# Reading an antibody interface on PurS

Our starting design is an antibody Fv modelled against PurS, a subunit of phosphoribosylformylglycinamidine synthase, from the Terrabacteria group. Nothing here is measured in a lab: structures and outcomes alike are computed.

Target: MIKVNVYVTLKKEILDTQGLVIKNAIPQIGFNNVENVRFGKFIQLEIEQRSKSEEDIKKEIEYLCDRLLSNPIIEDFKYEIL

Starting design: VH: QVQLVQSGAEVKKPGSSVKVSCKASGGDFSGLYVSWVRQAPGQGLEWMGWIFILNGNTNYAQKFQGRVIITADESSNTAYMELNSLKSEDTAVYYCAKGVYVRSGSSKSRSSHYLNIWGQGTMVTVSS VL: DIVLTQTPLSLPVSLGDQASISCRSSQSLEDDDGDNFLHWYLQKPGQSPKLLIYKASNRESGVPDRFSGSGSGTDFTLKISRVEAEDLGVYFCSQGTHGGIHTFGAGTKLELK

Backbone model:
Amino acid sequence: MIKVNVYVTLKKEILDTQGLVIKNAIPQIGFNNVENVRFGKFIQLEIEQRSKSEEDIKKEIEYLCDRLLSNPIIEDFKYEIL
Amino acid sequence: QVQLVQSGAEVKKPGSSVKVSCKASGGDFSGLYVSWVRQAPGQGLEWMGWIFILNGNTNYAQKFQGRVIITADESSNTAYMELNSLKSEDTAVYYCAKGVYVRSGSSKSRSSHYLNIWGQGTMVTVSS
Amino acid sequence: DIVLTQTPLSLPVSLGDQASISCRSSQSLEDDDGDNFLHWYLQKPGQSPKLLIYKASNRESGVPDRFSGSGSGTDFTLKISRVEAEDLGVYFCSQGTHGGIHTFGAGTKLELK
Repeated sequence: MIKVNVYVTLKKEILDTQGLVIKNAIPQIGFNNVENVRFGKFIQLEIEQRSKSEEDIKKEIEYLCDRLLSNPIIEDFKYEIL
Repeated sequence: QVQLVQSGAEVKKPGSSVKVSCKASGGDFSGLYVSWVRQAPGQGLEWMGWIFILNGNTNYAQKFQGRVIITADESSNTAYMELNSLKSEDTAVYYCAKGVYVRSGSSKSRSSHYLNIWGQGTMVTVSS
Repeated sequence: DIVLTQTPLSLPVSLGDQASISCRSSQSLEDDDGDNFLHWYLQKPGQSPKLLIYKASNRESGVPDRFSGSGSGTDFTLKISRVEAEDLGVYFCSQGTHGGIHTFGAGTKLELK
């Protein structure tokens, strides 16, 4: 089993409405010192490897990120192999 | 929690070899990258090489190329570092460390490893 | 090879002081997404190194919030807001590019005056 953490956020030029809603709500609970909020997805994968090739494993993860876990037009992804 | 437990201290003569073991315990060993780092007394950290566990591929620092052999036994969750032709300058504490591979993005961007779990270290003393 | 230059090499402090340690890289460690691939480790006396900060500013689990990392490109800083006795030891910055070698700074010894 290979453990992978995936982080997906909107690109900086795309309006982050969930982040903005959170930012605008924070003063209502007494915080005035939060300058910015970014909202995203955290996805944890456990992959039964089909190849022992390091490059094949990375390509498979990146394919999954590009095709399903993110929309590459409006989002960026990052991943960690643990 | 996964822990890395290394073999005990060794005293060696110049010209001999040492093999240090590094065993993962305390859970599923899911790590794919193991690095070896040494530290001579009173000195900084010196990276020796890493191994990709699944296929045994290695990458060695140029300084150690030809003298170091890093291996792994996936079935026992154990990595090994063997250093040949020992000299007094090889007296050091030898650490194993589990690497985490990190990469950004859908474009050609940088990637890196960082070492999030370290073994307790193995003192190797080379003396005549 | 990427060279990491730490300053100062020795940092004497009193408990409760703020401390600041610098690491300069010979090449940019920043990618197009704004991530910076510089990492910080603490080695306490008689112990193995321990990860503190990864990717310039992310604290590892269990690291107190008095530790903070900042910087980008070639210039990075580790700050400790209030030094405690358990913070004493040697701090190393490090980078580890994929397919390349790991390199470490020479270390900064944080010690009592």

Heavy and light chain residues carry H: and L:, and target residues have no prefix. Numbering is sequential along each chain.

CDR-H3 lies along a target strand, where H:Y101, H:R103 and H:G105 pair backbones with I81, Y79 and F77. H:R103 also forms a salt bridge with E62. H:Y33 and H:F52 meet the helical E54, H:L54 and H:N55 touch K52, and H:L32 rests on I2 and I81. L:D35 pairs with the oppositely charged K78, while L:D33 sits near the like-charged D76.

Each trial modifies the parent, meaning the best design so far.

## The E54 helix and the strand around F77

Trial 1. Do H:Y33->W, H:F52->I, L:D33->R and L:Y54->L disrupt association with the target?

Result: Yes, predicted association is severely disrupted. In the parent, both heavy chain rings lie against E54, and H:Y33 hydrogen-bonds to it. Tryptophan lacks that hydroxyl and isoleucine has no ring, but without a reliable pose we cannot assign blame.

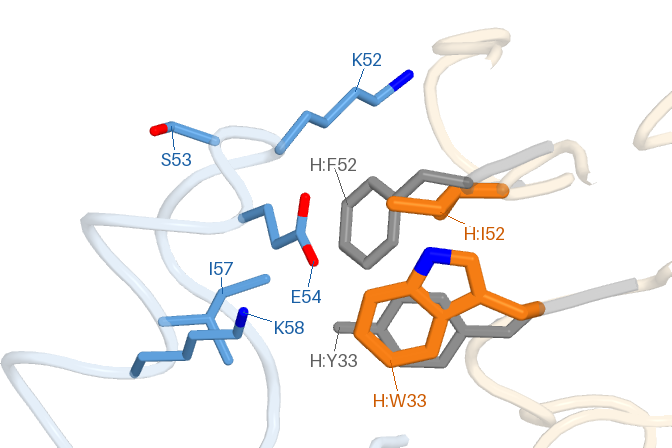
H:Y33->W and H:F52->I near E54 and I57, overlaid on the parent's pose, with old side chains gray, new ones orange and target residues blue. The close-ups each come from a single predicted structure, whose polar contacts are dashed; the text follows the consensus of the predictions, so the two can differ.

Trial 2. Quick sanity check on H:G105->V with L:G34->L: gain, loss, or wash?

Result: A predicted gain, and both carry forward. H:V105 keeps the backbone bond to F77 and adds nonpolar contact with it. L:L34 grazes K12, where glycine had no steady partner. Either could contribute.

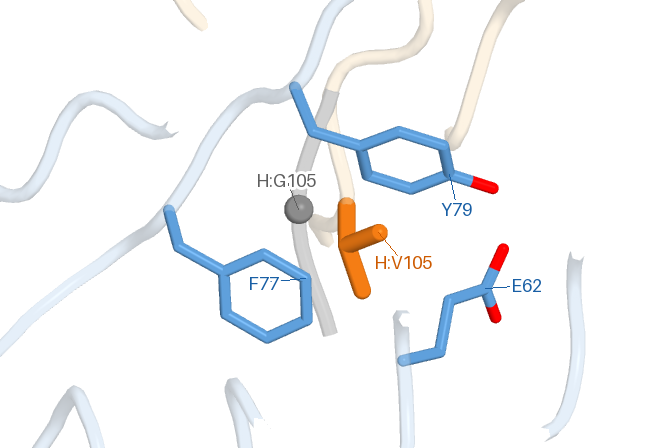
H:G105->V beside F77, Y79 and E62.

Trial 3. Are H:G31->I, H:F52->R, H:V100->I and H:V102->F likely to make the binder stickier?

Result: No, it is predicted to be far less sticky, and no dependable pose emerges. Arginine might seem a partner for E54, but H:F52 also covers the nonpolar I57. The other replacements add bulk near E80 and L82, so crowding is possible too.

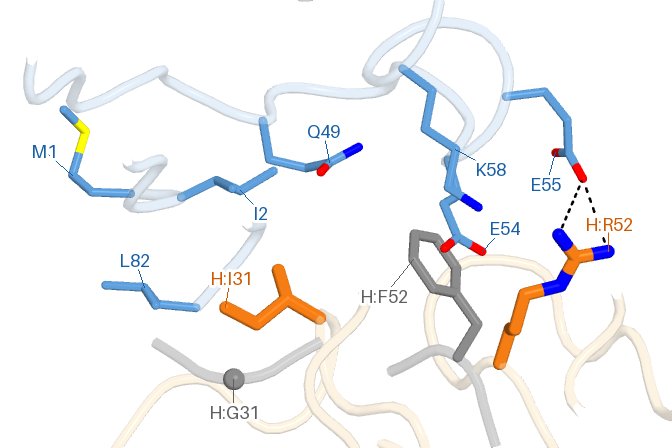
H:F52->R and H:G31->I with E54, I2 and L82.

Trial 4. What would you expect from H:R103->S, H:V105->G and L:D33->I?

Result: Expect stronger binding; this becomes the parent. H:S103 gives up the E62 salt bridge and H:G105 the packing on F77, yet both keep their backbone bonds. L:I33 lies against D76 and K78 without the aspartate's negative charge. Relieved repulsion is a plausible explanation, though untested alone.

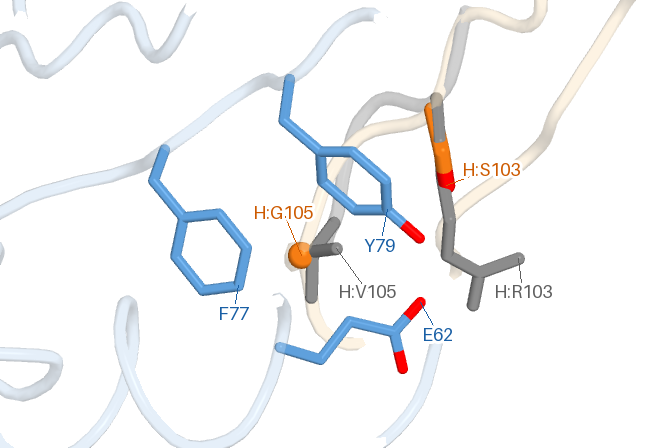
H:R103->S and H:V105->G alongside E62, F77 and Y79.

## Around Y79, E80 and the neighboring helix

Trial 5. Do H:D28->T, H:V102->A and L:L34->S disrupt association?

Result: No, predicted association is about the same, so the parent stays. H:A102 retreats from E80, while H:V100 moves against it and H:Y114 hydrogen-bonds to it, perhaps compensating. L:S34 loses the faint touch on K12, and H:28 has no steady contact either way.

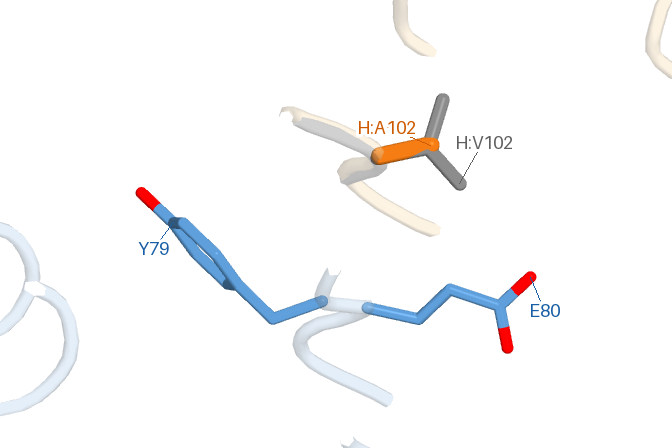
H:V102->A next to Y79 and E80.

Trial 6. H:Y33->F, H:Y101->F and H:S103->R: gain, loss, or wash?

Result: A large predicted loss, with no trustworthy pose. Both tyrosines lose their hydroxyls, including the one H:Y33 offers to E54. That may matter, but the returning arginine is also a suspect.

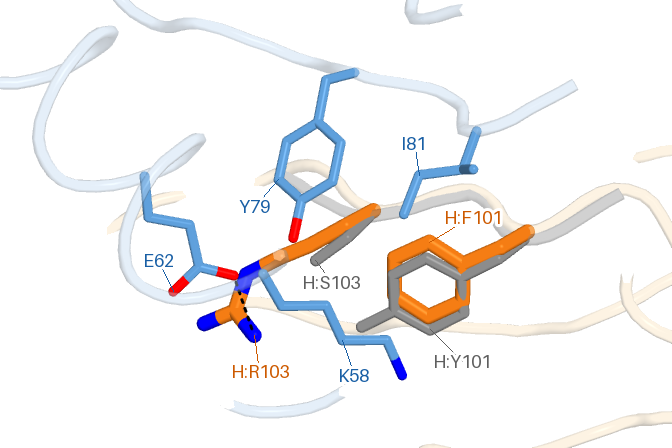
H:Y101->F and H:S103->R among K58, E62, Y79 and I81.

Trial 7. Should H:F52->I, H:L54->A and H:K98->M make the binder stickier?

Result: No, the prediction is much less sticky, and the pose is uncertain. The CDR-H2 replacements shrink side chains that covered E54, I57, Q49 and K52, which could loosen the fit. H:K98 only brushed L82.

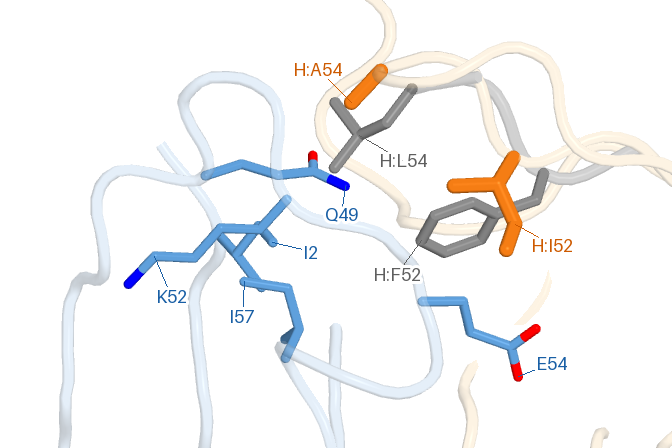
H:L54->A and H:F52->I facing Q49, K52, E54 and I57.

Trial 8. What would you expect from H:Y101->M, H:S103->D, H:S104->L and H:Y114->L?

Result: Expect much weaker binding. Methionine removes the ring lying against K58, Y79 and I81, aspartate may bring negative charge near E62, and leucine enlarges a residue beside K78. With no convincing pose, these remain possibilities.

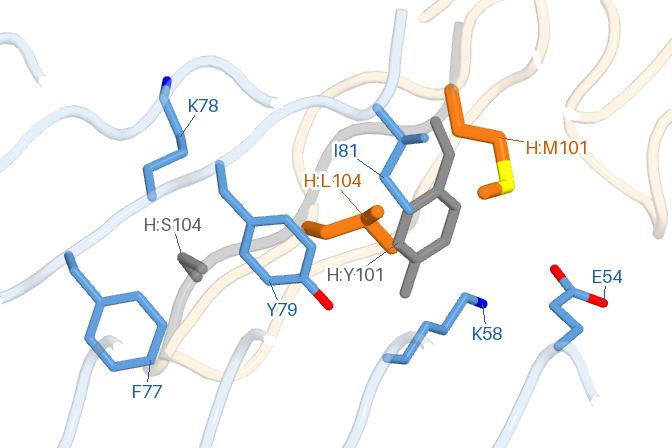
H:Y101->M and H:S104->L near K58, K78, Y79 and I81.

## The K52 loop and the strand beyond

Trial 9. Do H:S30->W, H:F52->K and H:L54->E disrupt association?

Result: Yes, badly, according to the prediction, which settles on no clear pose. Lysine near E54 and glutamate near K52 look complementary, but they replace nonpolar packing, and burying charges is costly. Tryptophan also adds bulk where H:S30 just reached M1.

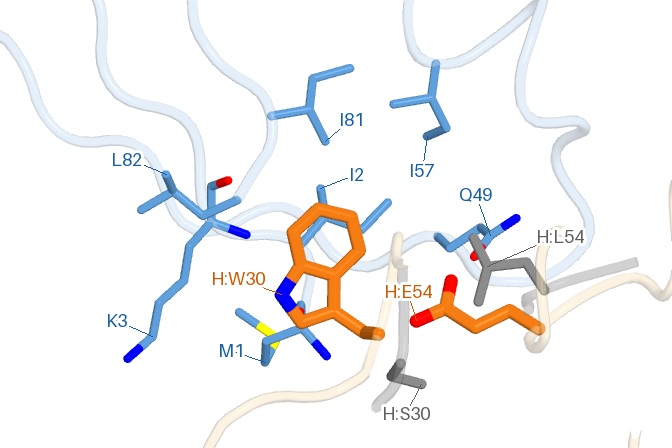
H:L54->E and H:S30->W near M1, I2 and Q49.

Trial 10. H:D28->T, H:N55->S, H:V102->A and L:I101->P: gain, loss, or wash?

Result: A predicted gain, and all four carry forward. H:S55 surrenders the hydrogen bond to the K52 backbone, while framework H:E74 gains a salt bridge with K52. H:V100 and H:Y114 engage E80 as in trial 5. That neutral trial shared H:D28->T and H:V102->A, which points tentatively toward H:N55->S or L:I101->P, although the proline has no steady target contact.

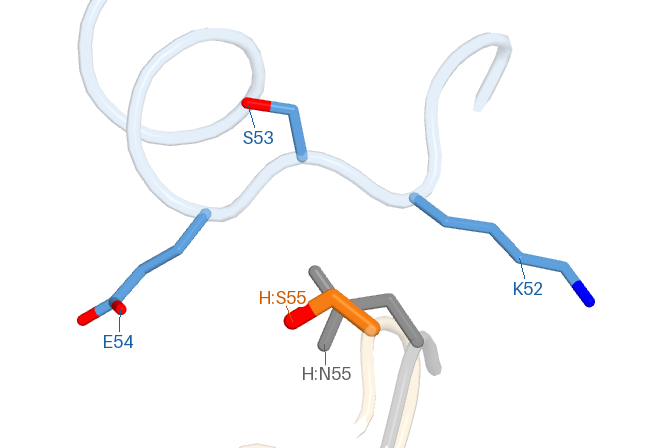
H:N55->S beside K52, S53 and E54.

Trial 11. Are H:S55->N and H:S103->R likely to make the binder stickier?

Result: No, it is predicted to be less sticky. The K52 backbone bond and the E62 salt bridge both return, but H:S104 loses its hold on K78. Attractive polar contacts may not repay the cost of shedding water or shifting a loop.

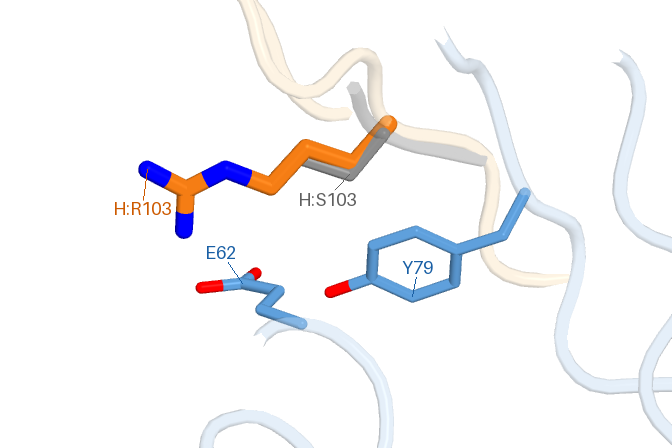
H:S103->R with E62 and Y79.

Trial 12. What would you expect from H:Y33->M, H:V100->R, H:S103->T and L:I33->N?

Result: Expect far weaker binding. H:T103 preserves the Y79 contacts, but H:M33 leaves E54, L:N33 leaves D76 and K78, and H:R100 keeps L82 while losing E80. The H:F52 contact with I57, the H:E74 salt bridge and the H:Y114 bond also vanish, suggesting a widespread loosening.

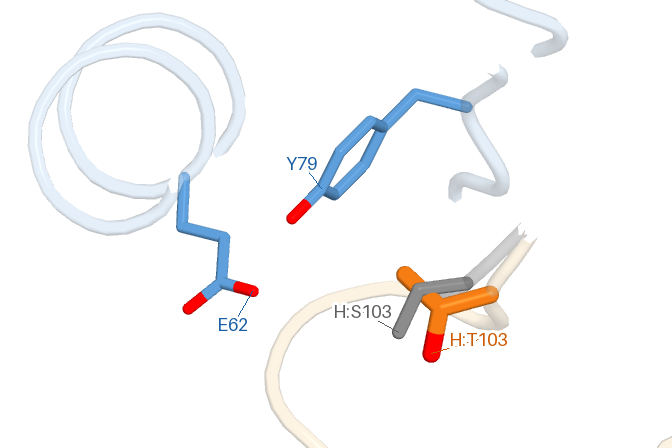
H:S103->T near Y79 and E62.

Trial 13. Do H:L54->A and H:S55->E disrupt association?

Result: No, predicted association is essentially unaffected, and the parent stays. H:A54 keeps K52 but loses Q49, which H:S30 picks up. H:E55 touches S53 and bonds to the backbones of K52 and E54, at the price of approaching E54's negative charge. These effects may cancel. Alanine is tolerable here, which turns suspicion in trial 7 toward the other replacements.

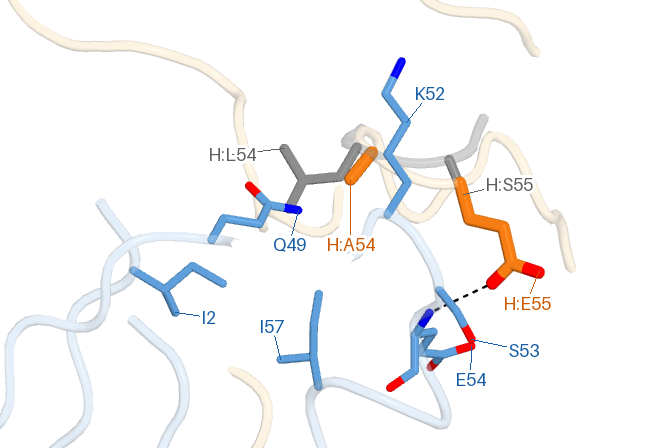
H:L54->A and H:S55->E around Q49, K52, S53 and E54.

## The I2 and I81 patch

Trial 14. H:L32->E, H:Y33->F and H:L54->K: gain, loss, or wash?

Result: A large predicted loss. H:E32 abandons I2 and I81, a nonpolar patch ill suited to a charge. H:F33 still lies against E54 but cannot hydrogen-bond to it, and H:K54 keeps Q49 while leaving K52. The H:E74 salt bridge and L:H98's bonds to E54 and K58 also go, despite new CDR-H2 contacts with S53 and E54.

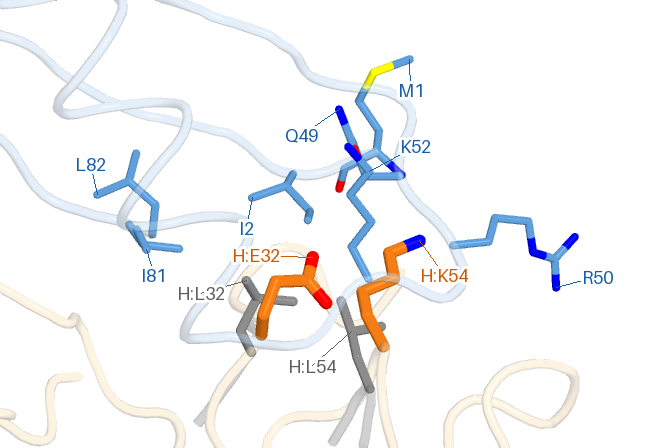
H:L54->K and H:L32->E with I2, Q49, K52 and I81.

Trial 15. Should H:L54->G, H:A102->V and H:S103->R make the binder stickier?

Result: No, the prediction is less sticky. H:G54 scarcely reaches Q49, H:V102 adds no firm contact, and H:R103 regains E62. H:S55 and H:N57 find S53 and E54, but H:F52 leaves I57, H:E74 leaves K52 and H:V100 comes away from E80. Again, the E62 salt bridge does not appear to pay for what is lost.

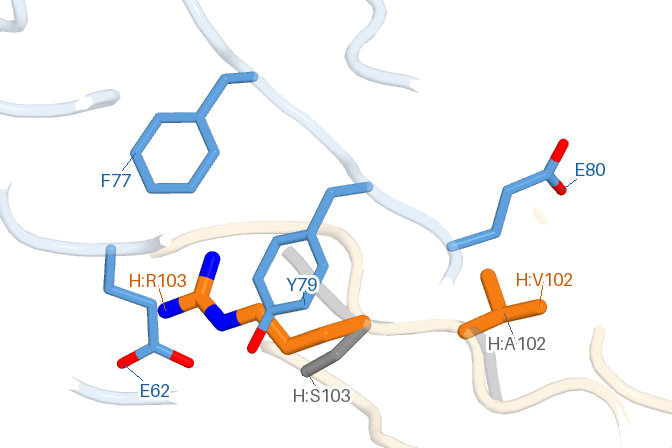
H:S103->R and H:A102->V near E62, Y79 and E80.

Trial 16. What would you expect from H:G31->L with H:Y101->L?

Result: Expect much weaker binding. H:L31 reaches I2, and H:L101 keeps the I81 backbone bond, but it loses the tyrosine's Y79 contact and hydrogen bond to K58. H:Y33 disengages from E54 and H:E74 from K52. New contacts with the helix from H:L101, H:S111 and L:H98 suggest a shifted, poorer fit.

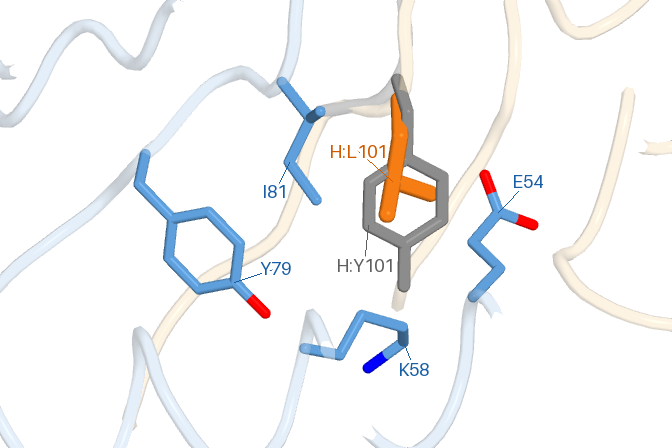
H:Y101->L among E54, K58, Y79 and I81.

## What this target wants

The best design comes from trial 10 and is predicted to bind far better than the start. It carries H:D28->T, H:N55->S, H:V102->A, H:R103->S, L:D33->I, L:G34->L and L:I101->P.

Final design: VH: QVQLVQSGAEVKKPGSSVKVSCKASGGTFSGLYVSWVRQAPGQGLEWMGWIFILSGNTNYAQKFQGRVIITADESSNTAYMELNSLKSEDTAVYYCAKGVYASSGSSKSRSSHYLNIWGQGTMVTVSS VL: DIVLTQTPLSLPVSLGDQASISCRSSQSLEDDILDNFLHWYLQKPGQSPKLLIYKASNRESGVPDRFSGSGSGTDFTLKISRVEAEDLGVYFCSQGTHGGPHTFGAGTKLELK

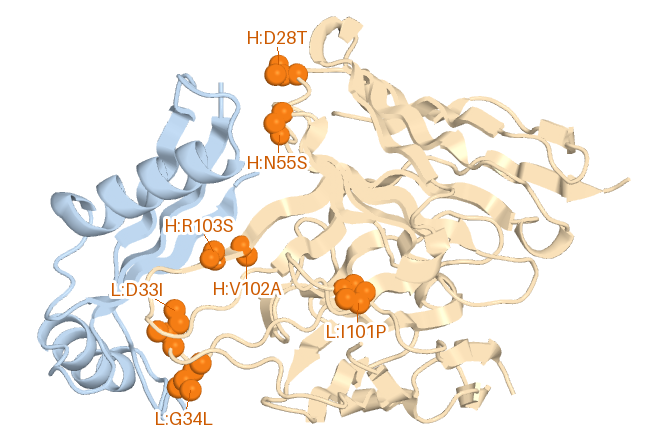
The final complex, with the target pale blue, the binder pale orange and side chains that differ from the start as orange spheres.

The predictions favor CDR-H3 pairing its backbone with F77, Y79 and I81, supported by aromatic side chains: tyrosine at H:33 for E54, phenylalanine at H:52 for E54 and I57, and tyrosine at H:101 for K58, Y79 and I81. Every variant replacing one of these fares far worse, though always alongside other replacements.

They also favor nonpolar side chains at H:32 against I2 and I81, at H:100 against E80 and L82, and at L:33 beside D76 and K78. The preferred charges are L:D35 and H:E74, facing K78 and K52, while H:Y114 and L:H98 supply hydrogen bonds to E80 and the helix. Small residues suit H:55, H:102 and H:103, with some latitude around H:54 and H:55.

On this evidence, avoid trading the rings or nonpolar packing for charges, crowding H:30 and H:31, or restoring arginine at H:103 merely to reach E62.